Q: The target's N-terminal methionine sits between the heavy and light chains of an antibody Fv, touched by both. What do substitutions around this site do?

The target is ferrous iron transport protein A from Clostridiaceae: MMPLSFVNSGEVVEIIKIVGNENFVKRLMEMGFNTGSQVKMVKNSDGNLIVGLGEGRIVLGRAMAGKVMVSN

The starting Fv, numbered sequentially along each chain, is: VH: EVQLQQSGPELVKPGASVKISCKASGYTSDKYSMHWVKQSHGKSLEWVGYTFPGPIVAGYNQKFKSKATLTLDNSSRTAYMELRSLTSEDSAVYYCVRINYGGRYREILYWGQGTTLTVSS VL: DIKMTQSPSSMYASLGERVTITCKASQGIKNNLSWFQQKPGKSPKTLIYRASNLMDGVPSRFSGSGSGQDYSLTISSLEYEDMGIYYCLQTYDDYLTFGAGTKLELK

Backbone model:
Amino acid sequence: MMPLSFVNSGEVVEIIKIVGNENFVKRLMEMGFNTGSQVKMVKNSDGNLIVGLGEGRIVLGRAMAGKVMVSN
Amino acid sequence: EVQLQQSGPELVKPGASVKISCKASGYTSDKYSMHWVKQSHGKSLEWVGYTFPGPIVAGYNQKFKSKATLTLDNSSRTAYMELRSLTSEDSAVYYCVRINYGGRYREILYWGQGTTLTVSS
Amino acid sequence: DIKMTQSPSSMYASLGERVTITCKASQGIKNNLSWFQQKPGKSPKTLIYRASNLMDGVPSRFSGSGSGQDYSLTISSLEYEDMGIYYCLQTYDDYLTFGAGTKLELK
Repeated sequence: MMPLSFVNSGEVVEIIKIVGNENFVKRLMEMGFNTGSQVKMVKNSDGNLIVGLGEGRIVLGRAMAGKVMVSN
Repeated sequence: EVQLQQSGPELVKPGASVKISCKASGYTSDKYSMHWVKQSHGKSLEWVGYTFPGPIVAGYNQKFKSKATLTLDNSSRTAYMELRSLTSEDSAVYYCVRINYGGRYREILYWGQGTTLTVSS
Repeated sequence: DIKMTQSPSSMYASLGERVTITCKASQGIKNNLSWFQQKPGKSPKTLIYRASNLMDGVPSRFSGSGSGQDYSLTISSLEYEDMGIYYCLQTYDDYLTFGAGTKLELK
């Protein structure tokens, strides 16, 4: 298990959990970051990340991505 | 290759606190986790919790949430575990375990040499 | 929590014998499994990472296999130095969960 911010561009990972207060966790889950969902790292650069989730793409701040825990 | 050096053995009285350190040397990256593991004589290994650097995130086994505080000083490459309100049940060997996520050997676990904690009256 | 069920709890084997130790996870862990050895009074030593990858410096008689919930550690030809306790460890979720260990003794 590692934070989403460690994932390299082009890799696909699975959401394990989100770390944070109840409101933060709920909001990310509503965006589609649910346990078991697959996420593709589209771009991991300075500052913001771009991830593929379902049919869409989401821009995440690095601090937020550091709280989304994933596994291969 | 990574090596983990833990602080030396501790003999303490009940009710005290102790802070155990774990310093990484050799090749290190900012993509890692530090874990802490308790091994009691005659018992299996128990996971205490983890820390991740940047931003620092800590997670705990619920059994240890009121007992342990895990911190990380990334500048000195040192992780810490503070154990409070010590009882004889806290007597054990404690290991730090590093998982690297960067470099060519992804998700290898490295073990510290262990720190023996003895809590006696 | 993901429970790791390790078998056997102990075994006796002769030099040169093929030894197999198993771990079953309570759910799929997608090869996020390590094997480590601990000798009396010593710190643990990782043998296998990501189910099947041999650590540098570990003899080639050690191998790991499996997927999903079922994983195995095999020693192709037992050597005297292989005595000790073997553990599996899952790293799939945020909890590290250990097998109960297998004590390997010379027959």

A: Every structure and binding outcome here is computed, not measured. At the start, the heavy chain covers target Met1, Met2, Pro3 and Phe6, while the light chain meets Met1, Glu14, Ile16, Lys17 and Ser71.

Q: Is complex formation predicted to be favoured or disfavoured by heavy Y101R with light T91S?

A: Neither. Like the tyrosine, heavy Arg101 hydrogen-bonds to the target's Met1 backbone and lies against Met1, Met2 and Phe6. Light Ser91 keeps its bond to Met1, which uses only backbone atoms.

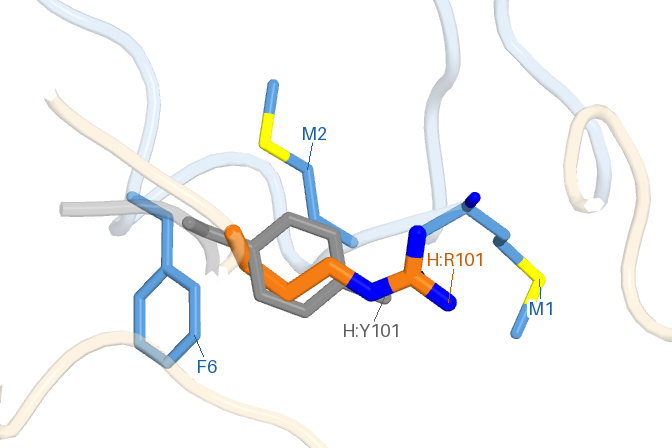
Heavy Y101R beside target Met1, Met2 and Phe6, with the old side chain gray, the new one orange and target residues blue. Only one of the repeated predictions is pictured each time, with dashes for its possible hydrogen bonds; only those that persist from model to model count as bonds in the text.

Q: Is the heavy D30T/light Y92K variant predicted to bind more tightly than the running best?

A: No, about as tightly. Light Tyr92 hydrogen-bonds to target Glu14 and rests against Ile16 and Ser71. Lysine gives up that packing but forms a salt bridge with Glu14, perhaps an even trade. Heavy position 30 only grazes target Phe6 either way.

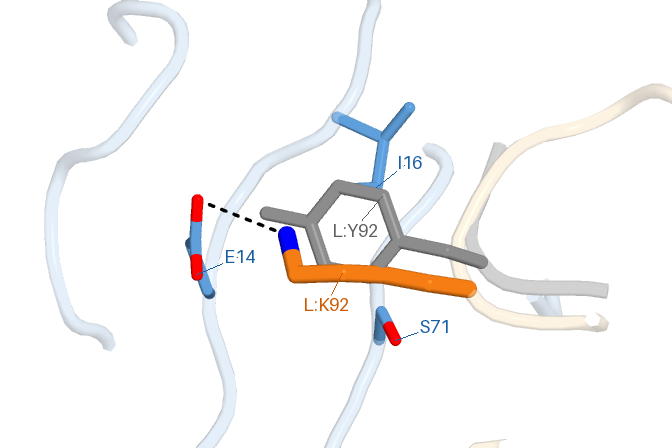
Light Y92K with target Glu14, Ile16 and Ser71.

Q: Is heavy Y50F/R106P expected to enhance or reduce affinity?

A: It is expected to do neither. Heavy Phe50 still touches target Met1 without the hydroxyl. Proline loses heavy Arg106's contact with target Met2 and salt bridge to Glu11, suggesting these contribute little.

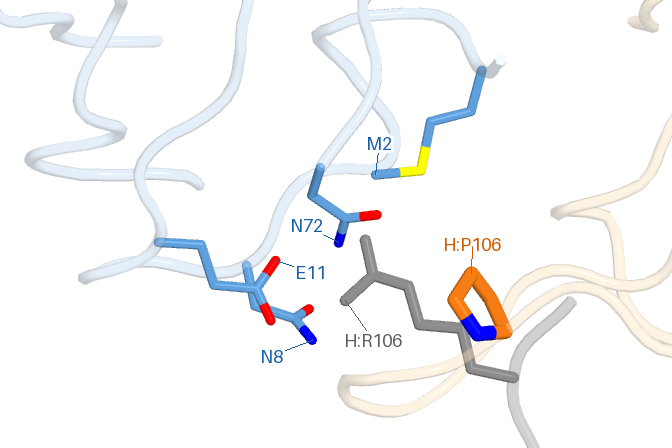
Heavy R106P with target Met2, Asn8, Glu11 and Asn72.

Q: True or false: heavy F52V/Y101K would outperform the running best in predicted binding.

A: False, they would roughly tie. Heavy Phe52 spans target Met1, Met2, Pro3, Phe6 and Met69, whereas valine reaches only Pro3. Heavy Lys101 preserves the tyrosine's contacts, and heavy Pro53 now meets target Phe6, possibly compensating.

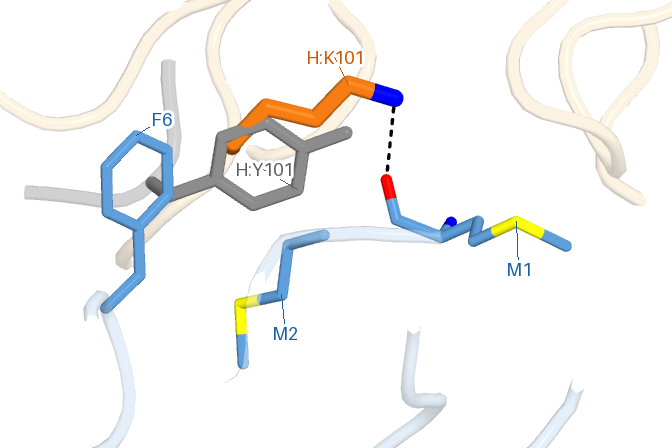
Heavy Y101K with target Met1, Met2 and Phe6.

Q: Is predicted binding better after light L96Y, or not?

A: Far better, and this becomes the running best. The leucine in CDR-L3 makes no lasting target contact, while tyrosine hydrogen-bonds to the target's Met1 backbone. Its longer, hydroxyl-tipped side chain plausibly helps secure the terminus. Light Lys30 also gains contact with target Asn72.

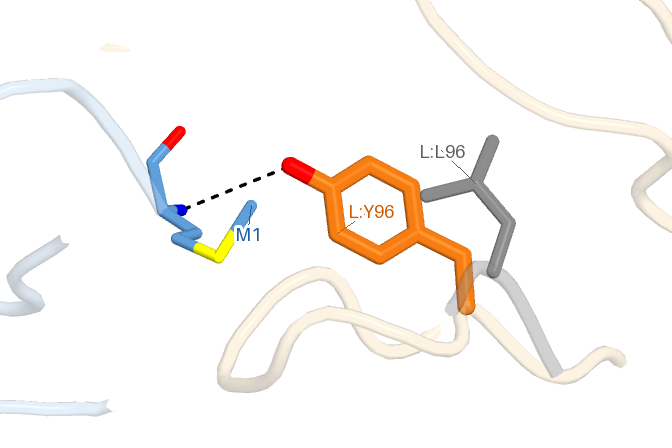
Light L96Y with target Met1.

Q: Is it correct to say that light T91Q/Y92E outperforms the running best in predicted binding?

A: Incorrect; it underperforms by far. Light Gln91 loses the backbone bond to target Met1. Light Glu92 loses the bonds to target Glu14 and Ser71 and only brushes Ile16. Repulsion from Glu14 is plausible, but either substitution could be responsible.

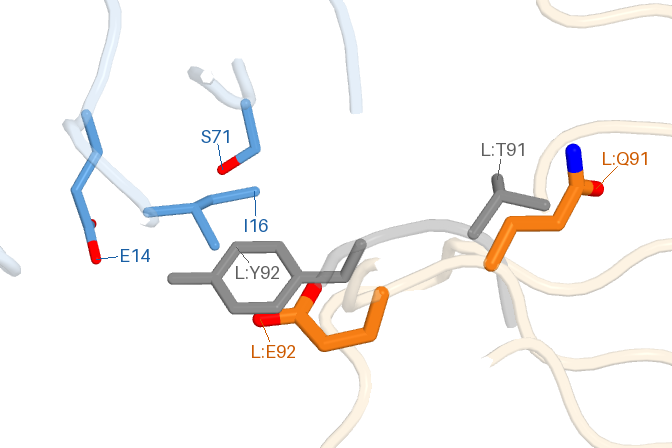
Light Y92E and T91Q with target Glu14, Ile16 and Ser71.

Q: Do the predictions favour or disfavour complex formation with light N32Y/R50G?

A: They strongly disfavour it. Light Tyr32 keeps the asparagine's bond to the target's Asn72 backbone and adds side-chain contact, while glycine removes light Arg50's faint touch there. Heavy Arg106 loses its salt bridge to target Glu11, and light Lys30 leaves Asn72. These changes hardly explain so large a drop.

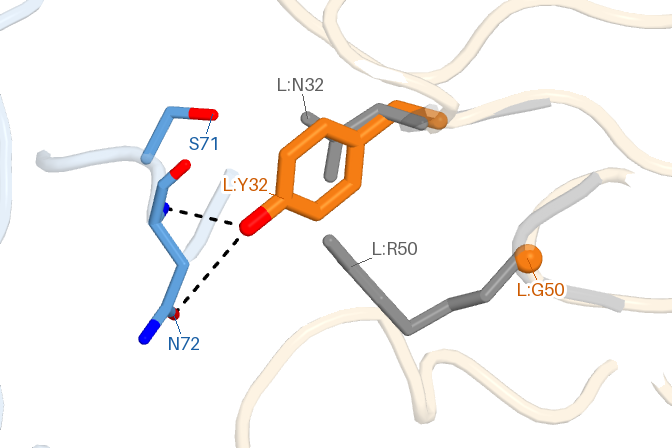
Light N32Y and R50G with target Ser71 and Asn72.

Q: Is light N32S/Y92W modelled to bind more tightly than the running best?

A: No, about equally. Light Ser32 lets go of the target's Asn72 backbone, but light Arg50 takes over that bond. Light Trp92 loses the hydrogen bond to target Glu14 yet spreads across Glu14, Ile16, Ser71 and Asn72, so a larger ring seems to fit.

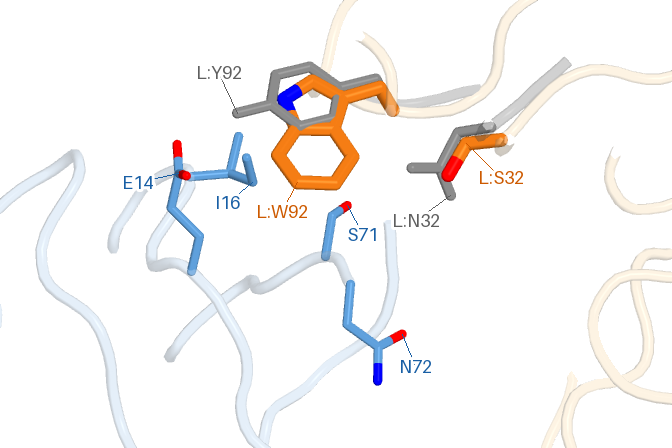
Light Y92W and N32S with target Glu14, Ile16, Ser71 and Asn72.

Q: Should heavy V57G/R106N be expected to enhance or reduce affinity?

A: Neither is expected. Heavy position 57 loses target Val19 and heavy position 106 loses Glu11, while heavy Ile56 settles against target Pro3, Gly66 and Met69. Light Tyr96's bond to Met1 also disappears, so that bond may not be the tyrosine's whole benefit.

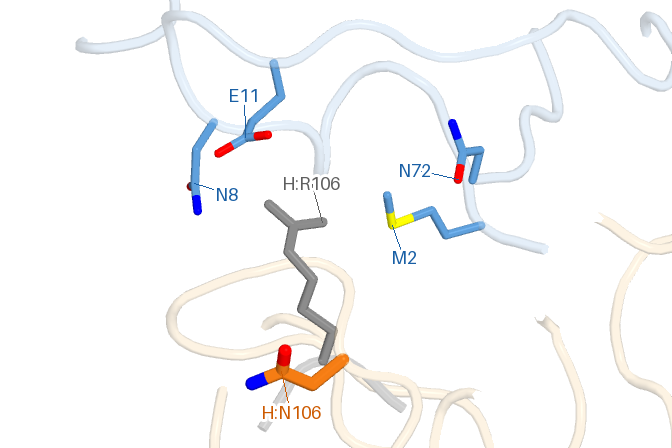
Heavy R106N with target Met2, Asn8, Glu11 and Asn72.

Q: True or false: heavy E107Q with light Y92G would beat the running best in predicted binding.

A: False, it would underperform. Light Gly92 keeps the backbone bond to target Ser71 but has no side chain for Glu14 or Ile16. That is the likelier cause, though heavy Gln107, which drops a charge and now skims target Asn72, may contribute.

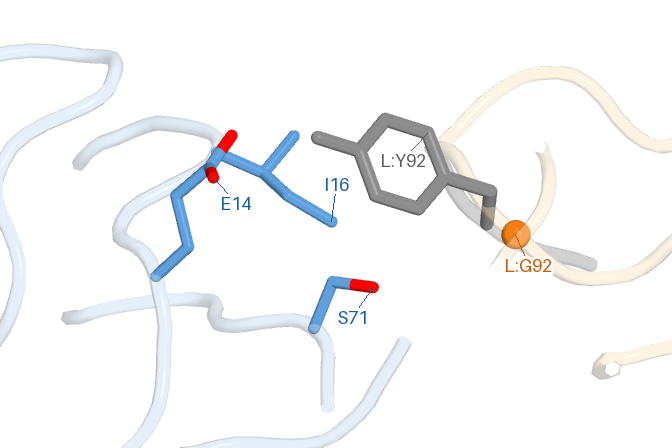
Light Y92G with target Glu14, Ile16 and Ser71.

Q: Is predicted binding better after light N32Y alone?

A: No, it is far worse. The ring adds contact with target Ser71 and Asn72, but light Lys30 loses Asn72 and light Tyr96 loses its Met1 bond. Its bulk may disturb the neighbouring loops, and the earlier drop evidently does not require light R50G.

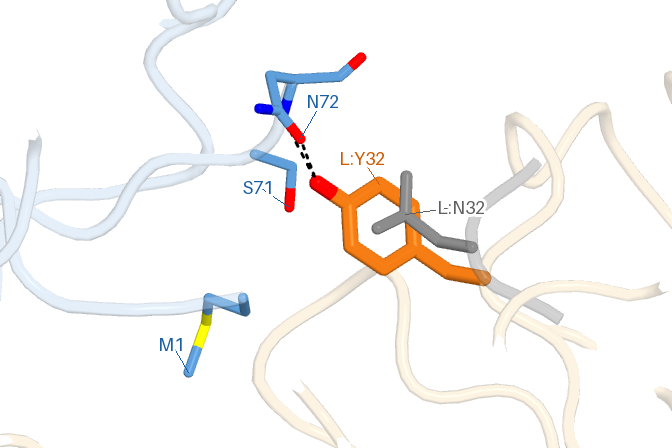
Light N32Y with target Met1, Ser71 and Asn72.

Q: Is it correct that heavy F52L with light Y92R is predicted to outperform the running best?

A: Incorrect; it underperforms. Heavy Leu52 retains target Pro3 and Met69 but loses Met1, Met2 and Phe6. Light Arg92 forms a salt bridge with target Glu14 and extra bonds to Ser71 and Asn72, but abandons Ile16. Lost hydrophobic contact may outweigh the polar gains, although valine and lysine at these positions appear in earlier ties.

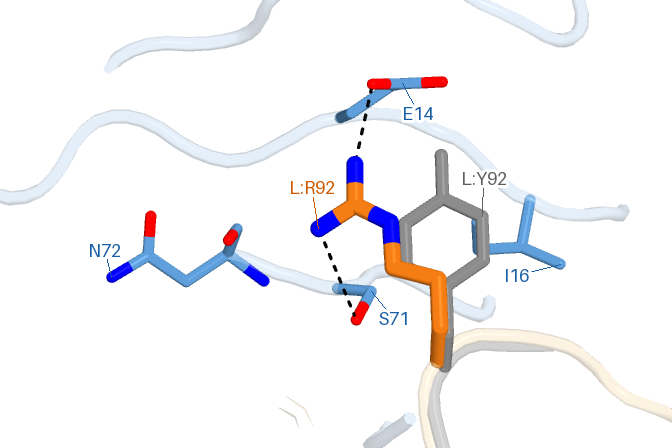
Light Y92R with target Glu14, Ile16, Ser71 and Asn72.

Q: Is complex formation predicted to be favoured or disfavoured by light N32Y/Y95P?

A: Favoured, and the pair joins the running best. Light Tyr32 again engages target Ser71 and Asn72, and now light Lys30 bonds to Ser71 and heavy Tyr105 reaches Asn72. Light position 95 has no stable target contact before or after. Since N32Y alone fares so poorly, the proline makes the difference, perhaps by shaping CDR-L3 to accommodate the ring.

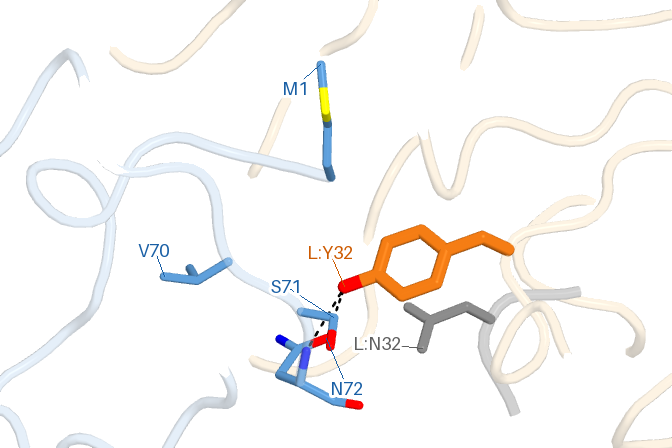
Light N32Y with target Met1, Val70, Ser71 and Asn72.

Q: Is heavy F52L/R104L predicted to bind more tightly than the running best?

A: No, about as tightly. Heavy Leu52 keeps target Pro3 and Phe6 but loses Met69. Heavy Leu104 lies against target Glu11, Val13 and Asn72, where arginine only grazes Glu11 and Asn72. The gain and loss may cancel.

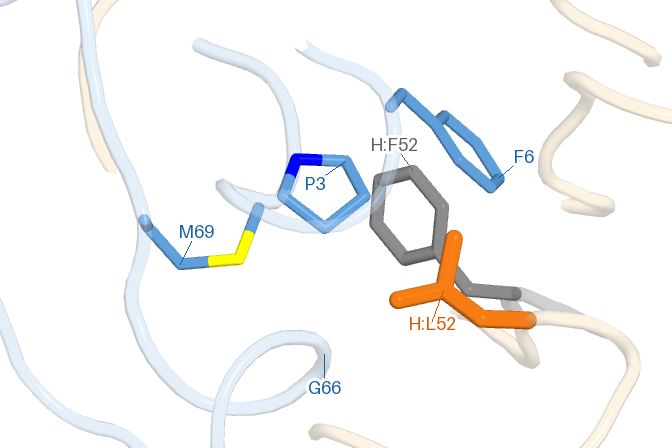
Heavy F52L with target Pro3, Phe6, Gly66 and Met69.

Q: Is heavy P53S/Y105F expected to be affinity-enhancing or affinity-reducing?

A: It is expected to be enhancing, and both are kept. Heavy Tyr105 touches only target Asn72, while phenylalanine also reaches Met2, Glu11 and Val13. Without the hydroxyl, the ring probably suits this partly hydrophobic patch better. Heavy Ser53 only brushes target Phe6, but heavy Pro55 shifts from target Ala63 to Arg62 and Gly66, so either substitution may contribute.

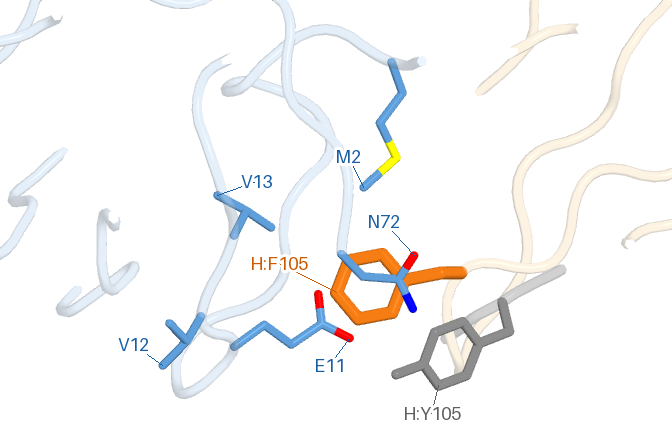
Heavy Y105F with target Met2, Glu11, Val12, Val13 and Asn72.

Q: Which design is best overall?

A: The one carrying heavy P53S/Y105F and light N32Y/Y95P/L96Y, predicted to bind far better than the start, with a confidently modelled interface. Its sequence is: VH: EVQLQQSGPELVKPGASVKISCKASGYTSDKYSMHWVKQSHGKSLEWVGYTFSGPIVAGYNQKFKSKATLTLDNSSRTAYMELRSLTSEDSAVYYCVRINYGGRFREILYWGQGTTLTVSS VL: DIKMTQSPSSMYASLGERVTITCKASQGIKNYLSWFQQKPGKSPKTLIYRASNLMDGVPSRFSGSGSGQDYSLTISSLEYEDMGIYYCLQTYDDPYTFGAGTKLELK

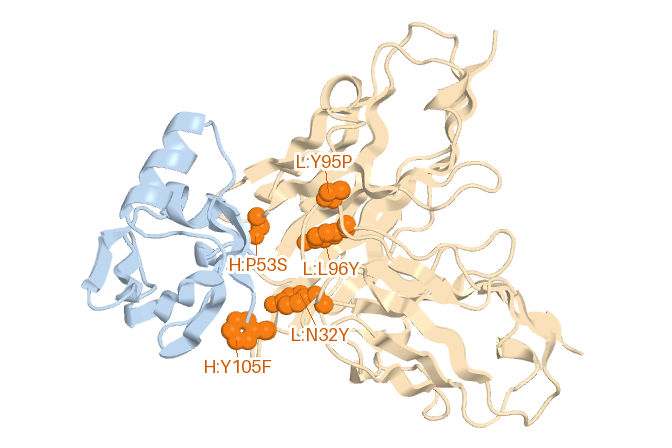
The final complex, with the target pale blue, the binder pale orange and side chains that differ from the start as orange spheres.

Q: What does this target want from a binder?

A: The predictions favour holding both ends of its chain. Target Met1 takes a backbone bond from light Thr91 and is flanked by heavy Tyr50 and light Tyr96, the clearest single gain. Target Met2 and Phe6 suit hydrophobic contact from heavy Phe52 and Tyr101, though long basic side chains also serve at heavy 101. Heavy Phe105 extends that cover to target Val13.

At target Ser71 and Asn72, the predictions favour light Tyr32 only together with light Pro95. Light position 92 accepts tyrosine, tryptophan or lysine near target Glu14 and Ile16. Light Lys30 pairs with target Glu14, and light Asp93 and Asp94 with Lys17, while heavy Arg106's salt bridge looks dispensable.

The predictions argue against light Tyr32 on its own and, less certainly because other substitutions accompany them, against light Gln91 and against glutamate, glycine or arginine at light 92.